The target is the ATP-dependent Clp protease adaptor ClpS from a Bacteroidota bacterium, possibly a single domain of it: MNEESGKKELSRQEKGNDDRGWSLILHNDDHHTFDFVIGSLMEVLDHSAEQAEQCAFIAHTKGKCLVKKGHRDALLHQQGELARKGLVVSMKS

The starting binder is an antibody Fv, numbered sequentially along each chain: VH: EVQLQQSGAELVRAGSSVKMSCKASGYTITSYGMNWVKQRPGQGLEWIGYISPGRDEIKYNEKFKGKTTLTVDKSSSTAYMQLRSLTSEDSAVYFCARDRSFLPFLGMGYWGQGTTLTVSS VL: DIQMTQTTSSLSASLGDRVTISCRASQDIDNFLNWYQQKPDGTVSLLIYYASLLRSGVPSRFSGSGSGTDYSLTISNLEQEDIATYFCQQGKKYPRTFGGGTKLEIK

The two are predicted to dock like this:
């Protein structure tokens, strides 16, 4: 039974916390309206309207925008949701 | 073409309230946010807050919450700022300033001439 | 709140000079930085928005640059009408905040 297993799982959780510091990057595309991008960021990333507007504006003017920092697994999920909406999104450490 | 005409200078007693106006012309007042900015003599600019009917937003600088109320009267194309419980610290020039864009982070593109408020004891 | 700092409060220069006014934000503002001119009569106008975009009707001798926390306004070929106080202002977060201003005088 299994203090050793519990210890390993706690170690894995603590080691999983070492994956923080990842970045989710939105890339400009010519296929989606400004309003669609804003809505997608608000829905998936829980941005305020102003945060989403600023990110969409940066992506449009500079080609890309960092839209969220966080833990790898959470950002992978959110990357998937945004990709399913047709947005071009990458991750970086 | 876009013009913001502010109400005239005010001399008021400490402890009272004042309501200033900013009459907009050359555009539809509900289409852009209207900011209010304070400037004490010889000092810099301080953002008080803004009202945007088109965005269903009113934002206040926390320093001015409780001190100020921002409103818009669509029928007269006029924005108002009310200041209450006046003290000598409220003596300043007050500007109204319209956002350049519907996006409220790309600068205040049109400024009124300012209203001078003097608070006496 | 994001603090905006203009360390130079007053600047003297000669007609025809190139002058640079600095502005620093207490945190990254993603180029959401605007520049205003206040003339001696108190009139305020927007010169530059989004760090480097020149407002329509503003002379091309004005330019803005910078990124992150550090921004600059440059006036080339200084003219008499450029006597004014210049303010930076961040649009990244609420409350909007201004730098303390830089008063430009002609020698």
């Amino acid at each position: 039974m299994n203090e050793e297993s519990g210890k390993k799982e706690l170690s894995r959780q603590e080691k999983g916390n070492d994956d923080r510091g990842w970045s989710l990057i939105l890339h400009n595309d010519d296929h989606h309206t400004f309003d669609f991008v804003i809505g997608s960021l608000m829905e998936v990333l829980d941005h305020s309207a102003e945060q989403a507007e600023q990110c969409a504006f940066i992506a449009h003017t500079k080609g890309k925008c960092l839209v969220k920092k966080g833990h790898r697994d959470a950002l992978l999920h959110q990357q998937g949701e945004l990709a399913r909406k047709g947005l071009v999104v990458s991750m970086k450490s | 073409e876009v013009q913001l005409q502010q109400s005239g200078a005010e001399l008021v007693r400490a402890g009272s309230s004042v309501k200033m106006s900013c009459k907009a012309s050359g555009y539809t007042i509900t289409s852009y946010g209207m900011n209010w900015v304070k400037q004490r003599p010889g000092q810099g600019l301080e953002w008080i807050g803004y009202i945007s009917p088109g965005r269903d937003e009113i934002k206040y600088n926390e320093k001015f919450k409780g001190k100020t109320t921002l409103t818009v009267d669509k029928s007269s194309s006029t924005a108002y700022m009310q200041l209450r419980s006046l003290t000598s610290e409220d003596s300043a020039v007050y500007f109204c300033a319209r956002d350049r864009s519907f996006l409220p982070f790309l600068g205040m593109g049109y400024w009124g001439q300012g209203t001078t408020l003097t608070v006496s004891s | 709140d994001i603090q905006m700092t203009q360390t130079t409060s007053s600047l003297s220069a000669s007609l025809g000079d190139r002058v640079t006014i600095s502005c620093r934000a207490s945190q990254d503002i993603d180029n959401f930085l605007n520049w205003y001119q206040q003339k001696p009569d108190g009139t305020v106008s927007l010169l530059i928005y989004y760090a480097s975009l020149l407002r329509s009707g503003v002379p091309s001798r004005f330019s803005g640059s910078g990124s992150g926390t550090d921004y600059s306004l440059t006036i080339s070929n200084l003219e008499q009408e450029d006597i004014a106080t210049y303010f930076c202002q961040q649009g990244k977060k609420y409350p909007r905040t201004f730098g303390g201003g830089t008063k430009l005088e002609i020698k």

The site is a helical surface of ClpS, where nonpolar Phe34, Phe57 and Ile58 accompany acidic Glu50 and Glu53, polar Gln54 and Thr61, and basic Lys62. All structures and effects described here are computational predictions, unconfirmed by experiment. Binder residues are marked VH or VL, and the starting design is the initial incumbent.

The first candidate is VH R55G + VL N31T + VL K92D. In the incumbent, VH Arg55 forms a salt bridge with Glu53, VL Asn31 grazes Lys62, and the VL Lys92 backbone hydrogen-bonds to Gln54. The combination is predicted to destabilize the complex severely. No reliable pose emerges; losing positive charge against an acidic site may contribute, but the substitutions cannot be separated.

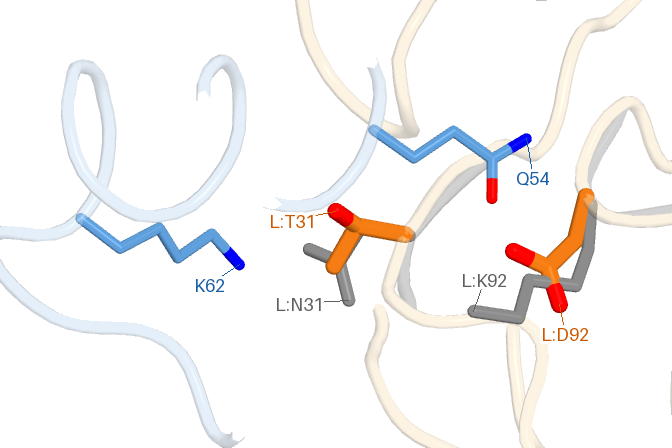
VL K92D and VL N31T near Gln54 and Lys62, overlaid on the incumbent's pose, with old side chains gray, new ones orange and target residues blue. Each close-up shows one of several predicted models, with close polar atoms joined by dashes; some don't hold up in repeat predictions, and the text doesn't count them.

VH F105R replaces a CDR-H3 ring that lies against Glu50, Glu53, Gln54 and Phe57. This candidate is predicted to bind far more weakly and cannot be placed with confidence. Although arginine complements the glutamates in charge, it probably cannot reproduce the ring's broad, flat packing.

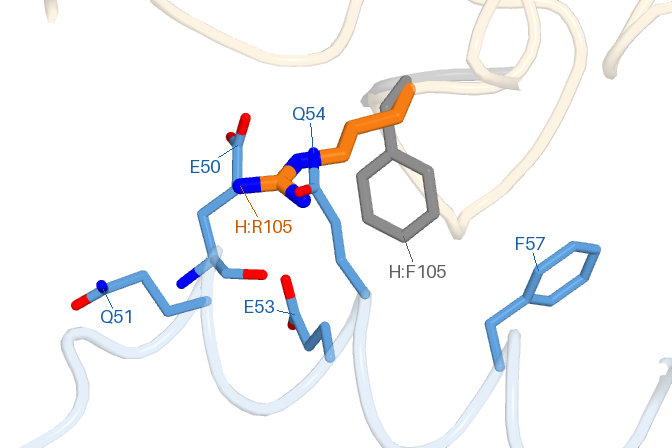
VH F105R with Glu50, Glu53, Gln54 and Phe57, overlaid on the incumbent's pose.

VH F105Y + VL N31E + VL R96S alters the same ring, the light contact with Lys62, and the salt bridge from VL Arg96 to Glu50. In silico, it underperforms badly. Its placement is uncertain, and whether tyrosine alone would be tolerated remains open.

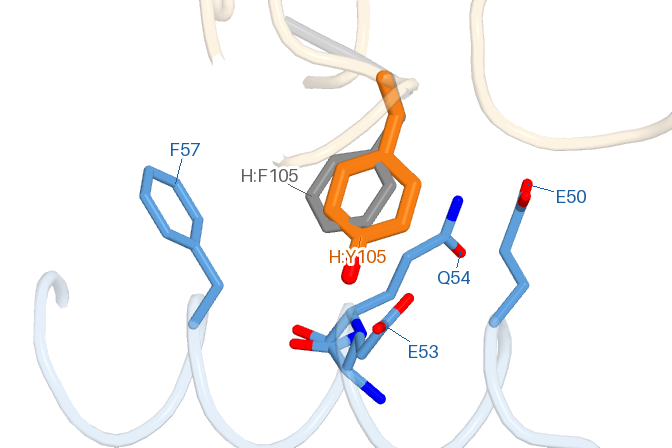
VH F105Y with Glu50, Glu53, Gln54 and Phe57, overlaid on the incumbent's pose.

In VL Y50I + VL R96N, the Glu50 bridge is removed along with a CDR-L2 tyrosine that rests on Phe57 and Lys62 and hydrogen-bonds to Thr61. The pair is computed to be highly unfavorable, leaving no dependable pose. Isoleucine lacks the ring and hydroxyl, and asparagine the charge, so either loss could matter.

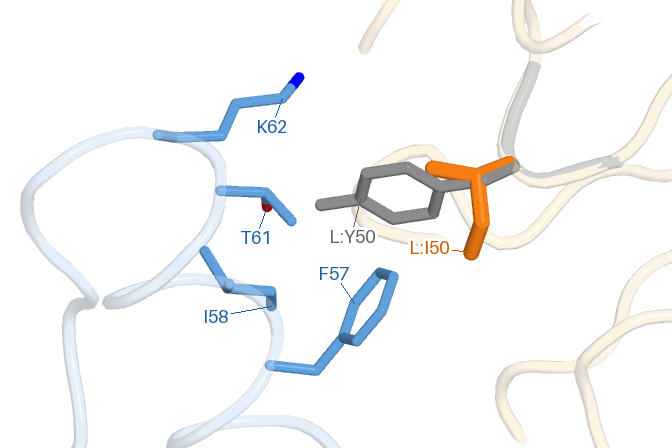
VL Y50I with Phe57, Ile58, Thr61 and Lys62, overlaid on the incumbent's pose.

Next comes VH L103F + VL K92G + VL Y94R. VH Leu103 contacts Phe34 and Glu53, VL Lys92 bonds to Gln54 through its backbone, and VL Tyr94 packs against and hydrogen-bonds to Glu50. Much weaker binding is predicted. With no trustworthy pose, crowding near Phe34 and loss of the tyrosine contact are only conjectures.

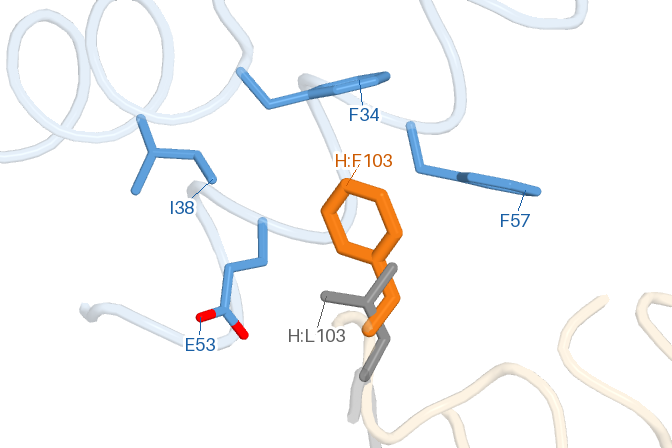
VH L103F with Phe34, Ile38, Glu53 and Phe57.

VL N31G + VL F32Y + VL G91S changes the asparagine beside Lys62, a ring touching Gln54, Phe57 and Ile58, and a glycine whose backbone bonds to Gln54. The candidate underperforms in silico. It adopts a different pose, in which VL Tyr32 retains only Phe57 and neither VL Gly31 nor VL Ser91 holds a stable contact. The added hydroxyl groups may fit poorly around Gln54.

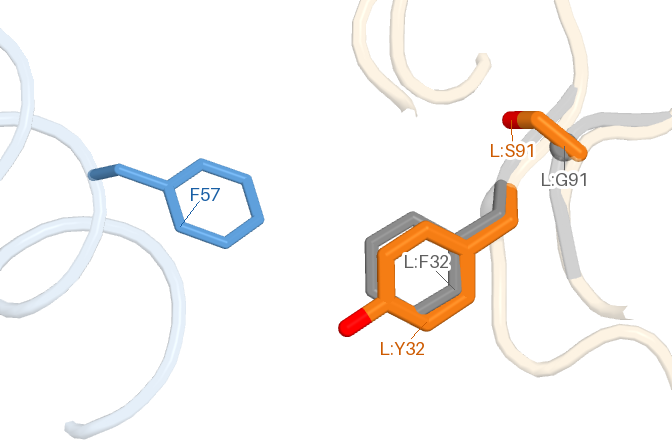
VL F32Y and VL G91S with Phe57, the incumbent overlaid on the new pose.

VL N31D exchanges the amide that brushes Lys62 for a carboxylate. The substitution is predicted to stabilize the complex and is carried forward. VL Asp31 now packs against Lys62 and forms a salt bridge with it, apparently supplying a complementary charge with little change in shape.

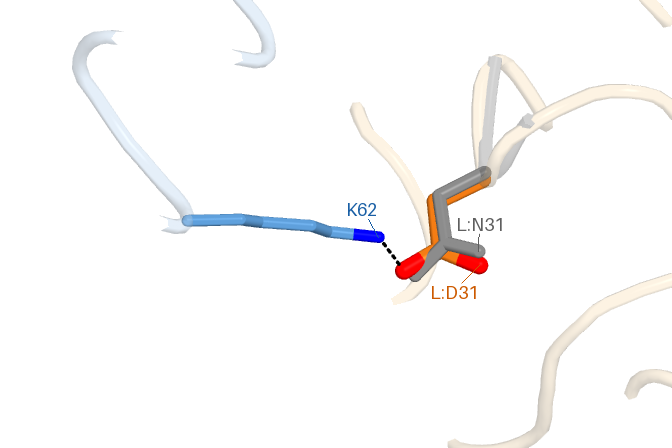
VL N31D with Lys62.

VL R96N, now alone, replaces the CDR-L3 arginine paired with Glu50. It is computed to be strongly unfavorable, and no confident placement is found. Short, neutral asparagine presumably leaves Glu50 without its countercharge, a loss that could also explain both earlier candidates lacking this arginine.

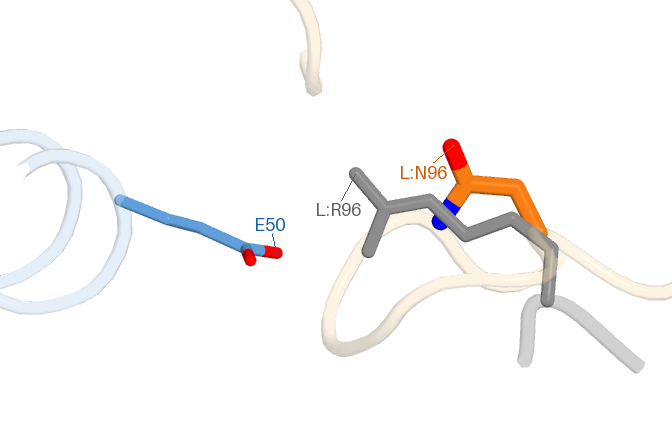
VL R96N with Glu50.

VL D30L + VL K92H + VL K93N involves an aspartate lying against Ile58, the lysine backbone-bonded to Gln54, and a neighbor without persistent contact. Predicted to bind more tightly, this candidate becomes the incumbent. VL Leu30 gives Ile58 a nonpolar partner, while VL His92 keeps the backbone bond and adds another hydrogen bond to Gln54. Either could explain the gain, which comes despite VH Glu57 approaching the like-charged Glu50. VL Asn93 stays out of the interface.

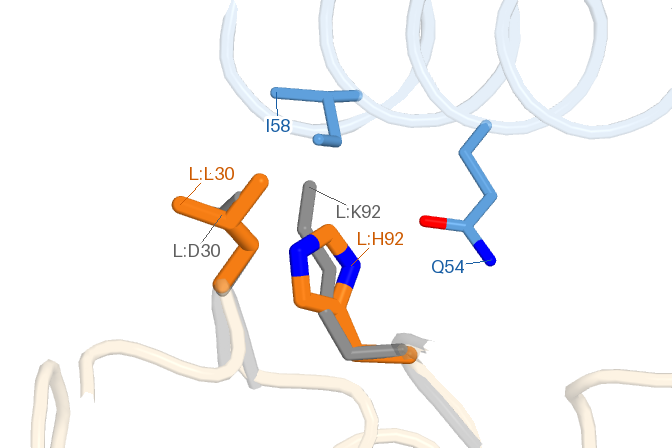
VL K92H and VL D30L with Gln54 and Ile58.

VH G54K adds a side chain at a CDR-H2 position with no lasting target contact. Predicted binding is essentially unchanged, and the incumbent stays. The lysine also finds no partner, which probably explains its neutrality.

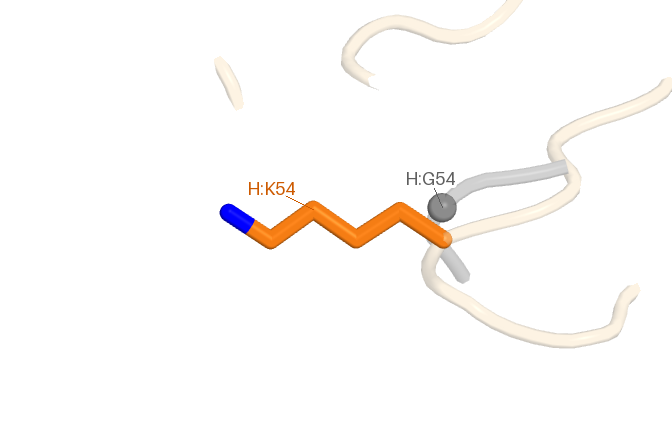
VH G54K, with no target residue near enough to draw.

VH P53L + VL R55H changes residues in CDR-H2 and CDR-L2 that make no sustained contact with ClpS. The pair outperforms in silico and is adopted. Neither new residue engages the target, so the contacts do not explain the gain.

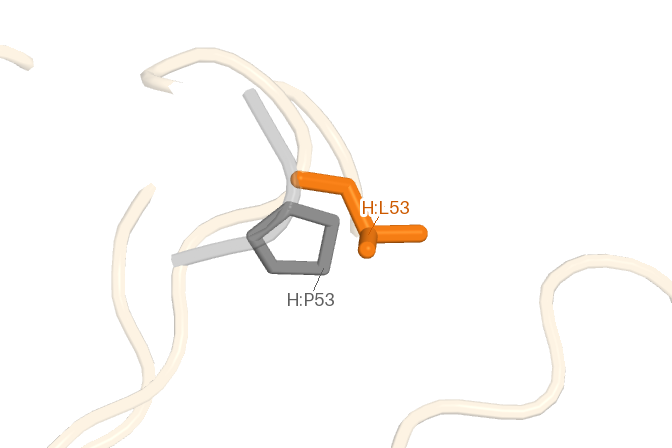
VH P53L, with no target residue in range.

VH F105V + VH L106R + VL F32H replaces both phenylalanines that flank Gln54 and Phe57, together with a leucine that also touches Phe57. A large destabilization is predicted. The pose is unresolved, plausibly because smaller or more polar residues dismantle the hydrophobic cluster around Phe57.

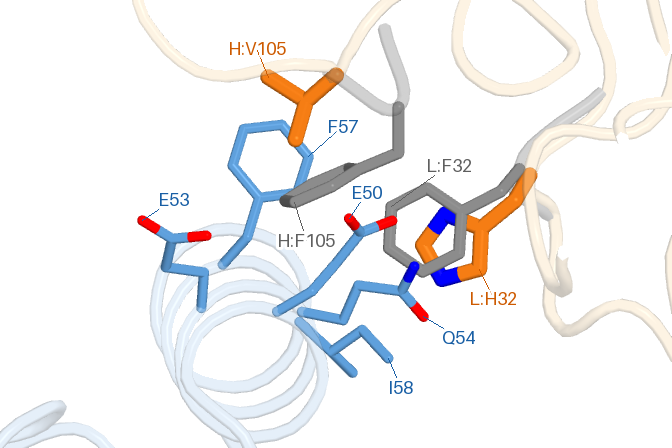
VH F105V and VL F32H with Glu50, Glu53, Gln54, Phe57 and Ile58, overlaid on the incumbent's pose.

VH F102W + VH F105H + VL L30F alters a ring skimming Glu53, the central CDR-H3 ring, and the leucine against Ile58. This candidate underperforms by a wide margin in silico. In a shifted pose, VH His105 packs against Glu50 and Gln54 and hydrogen-bonds to Glu53 and Gln54, but loses Phe57, which VH Leu103 now reaches. VH Trp102 only grazes Asp35, VL Phe30 only grazes Ile58, and VL Tyr94 loses its bond to Glu50. The new hydrogen bonds seem insufficient compensation.

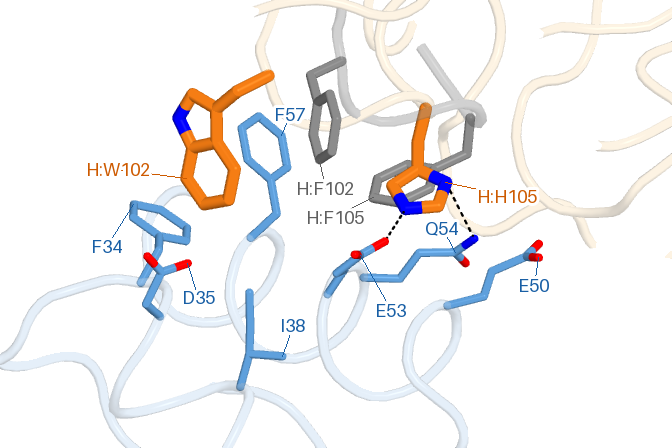
VH F105H and VH F102W with Phe34, Asp35, Glu50, Glu53, Gln54 and Phe57.

VH G54K + VH S101G combines two positions lacking steady target contact. It is computed to be about neutral and is not retained. Both stay clear of ClpS, and added packing of VH Leu103 against Phe57 brings no evident benefit.

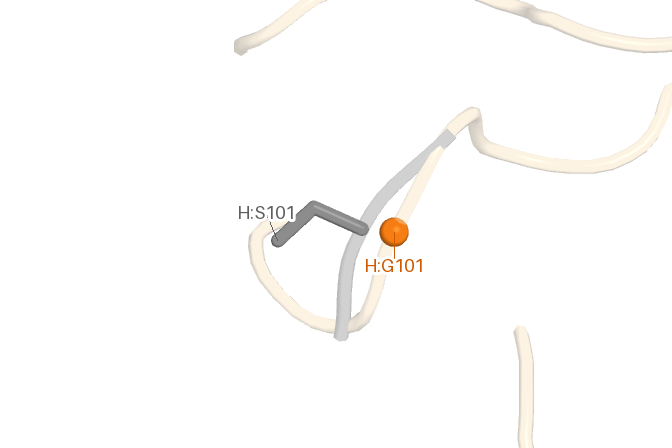
VH S101G, with no target residue close enough to show.

VH F102Y adds a hydroxyl to the ring that skims Glu53. The candidate performs on a par with the incumbent in silico and does not replace it. Tyrosine makes the same marginal contact, suggesting a peripheral position.

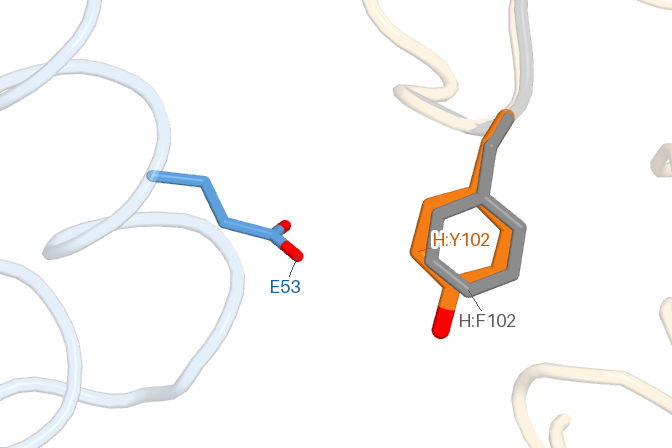
VH F102Y with Glu53.

VH L106S substitutes a small polar residue for the leucine against Phe57. It is predicted to destabilize the complex substantially. Serine makes no stable contact, so the leucine's nonpolar bulk appears necessary to cover this ring.

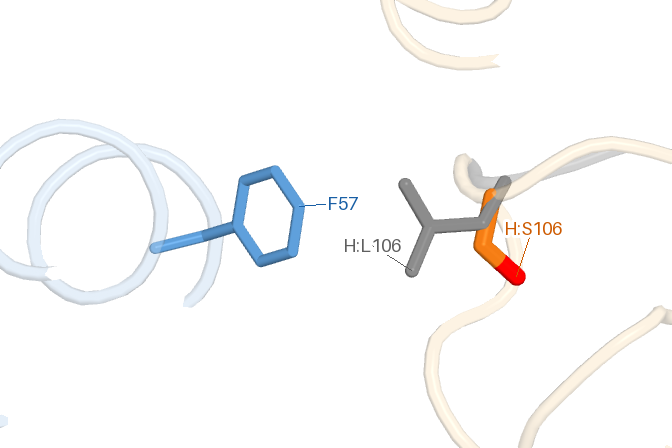
VH L106S with Phe57.

In VH L103I + VH P104R + VL Y50I, the leucine meets Phe34 and Glu53, the proline lightly touches Glu50 and Glu53, and the tyrosine lies against Phe57, Thr61 and Lys62, bonding to Thr61. The set is computed to be very unfavorable. No credible pose remains, and altered CDR-H3 geometry cannot be distinguished from loss of the tyrosine as the cause.

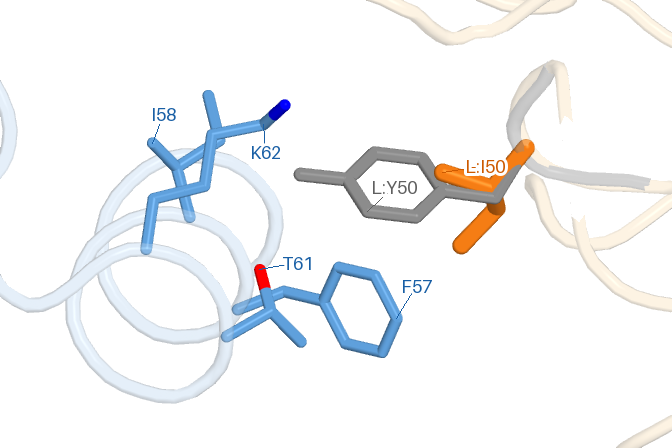
VL Y50I beside Phe57, Ile58, Thr61 and Lys62, overlaid on the incumbent's pose.

VH L103V shortens the side chain that contacts Phe34 and Glu53. Binding is predicted to be much weaker. Valine loses Phe34 and only brushes Glu53, suggesting that hydrophobicity is insufficient without leucine's reach and shape.

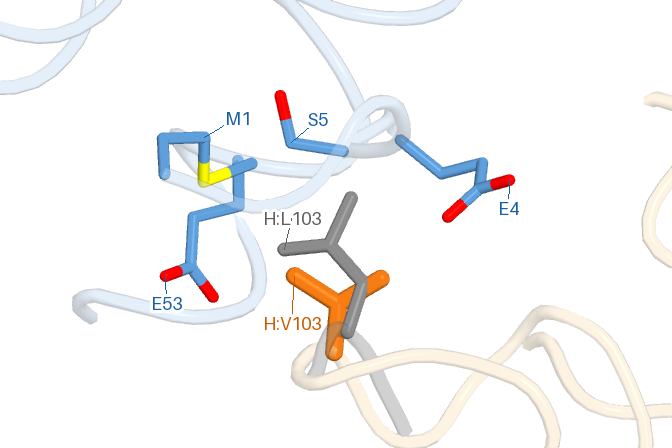
VH L103V with Met1, Glu4, Ser5 and Glu53, the incumbent overlaid on the new pose.

The best design overall carries VH P53L + VL D30L + VL N31D + VL R55H + VL K92H + VL K93N. It far outperforms the starting design in silico, with a confidently modelled interface: VH: EVQLQQSGAELVRAGSSVKMSCKASGYTITSYGMNWVKQRPGQGLEWIGYISLGRDEIKYNEKFKGKTTLTVDKSSSTAYMQLRSLTSEDSAVYFCARDRSFLPFLGMGYWGQGTTLTVSS VL: DIQMTQTTSSLSASLGDRVTISCRASQDILDFLNWYQQKPDGTVSLLIYYASLLHSGVPSRFSGSGSGTDYSLTISNLEQEDIATYFCQQGHNYPRTFGGGTKLEIK

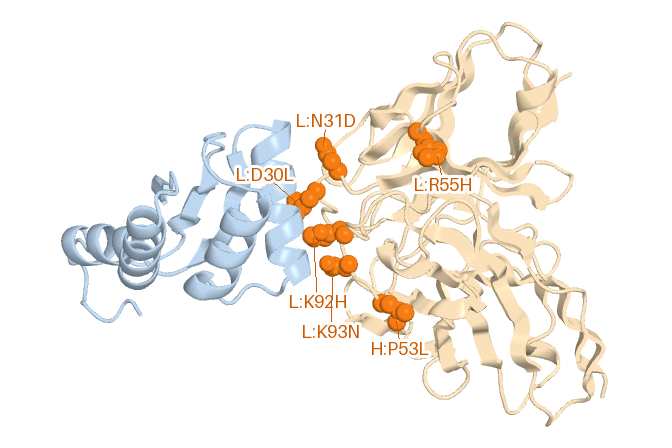
The final complex, with ClpS pale blue, the binder pale orange, and side chains that differ from the start as orange spheres.

For this target, the predictions favor a hydrophobic center bordered by matched charges. Single substitutions support phenylalanine at VH 105 and leucine at VH 106 against Phe57, leucine at VH 103 against Phe34, arginine at VL 96 opposite Glu50, and aspartate at VL 31 opposite Lys62. Combined substitutions give less specific support to VL Leu30 on Ile58, VL His92 on Gln54, VH Arg55 on Glu53, and aromatic VL Phe32, VL Tyr50 and VL Tyr94. VH 54, 101 and 102 tolerate the conservative or noncontacting changes made there alone or together in neutral candidates. The predictions disfavor shortening the CDR-H3 leucines, placing charged or small polar residues against Phe57, and removing the countercharge to Glu50.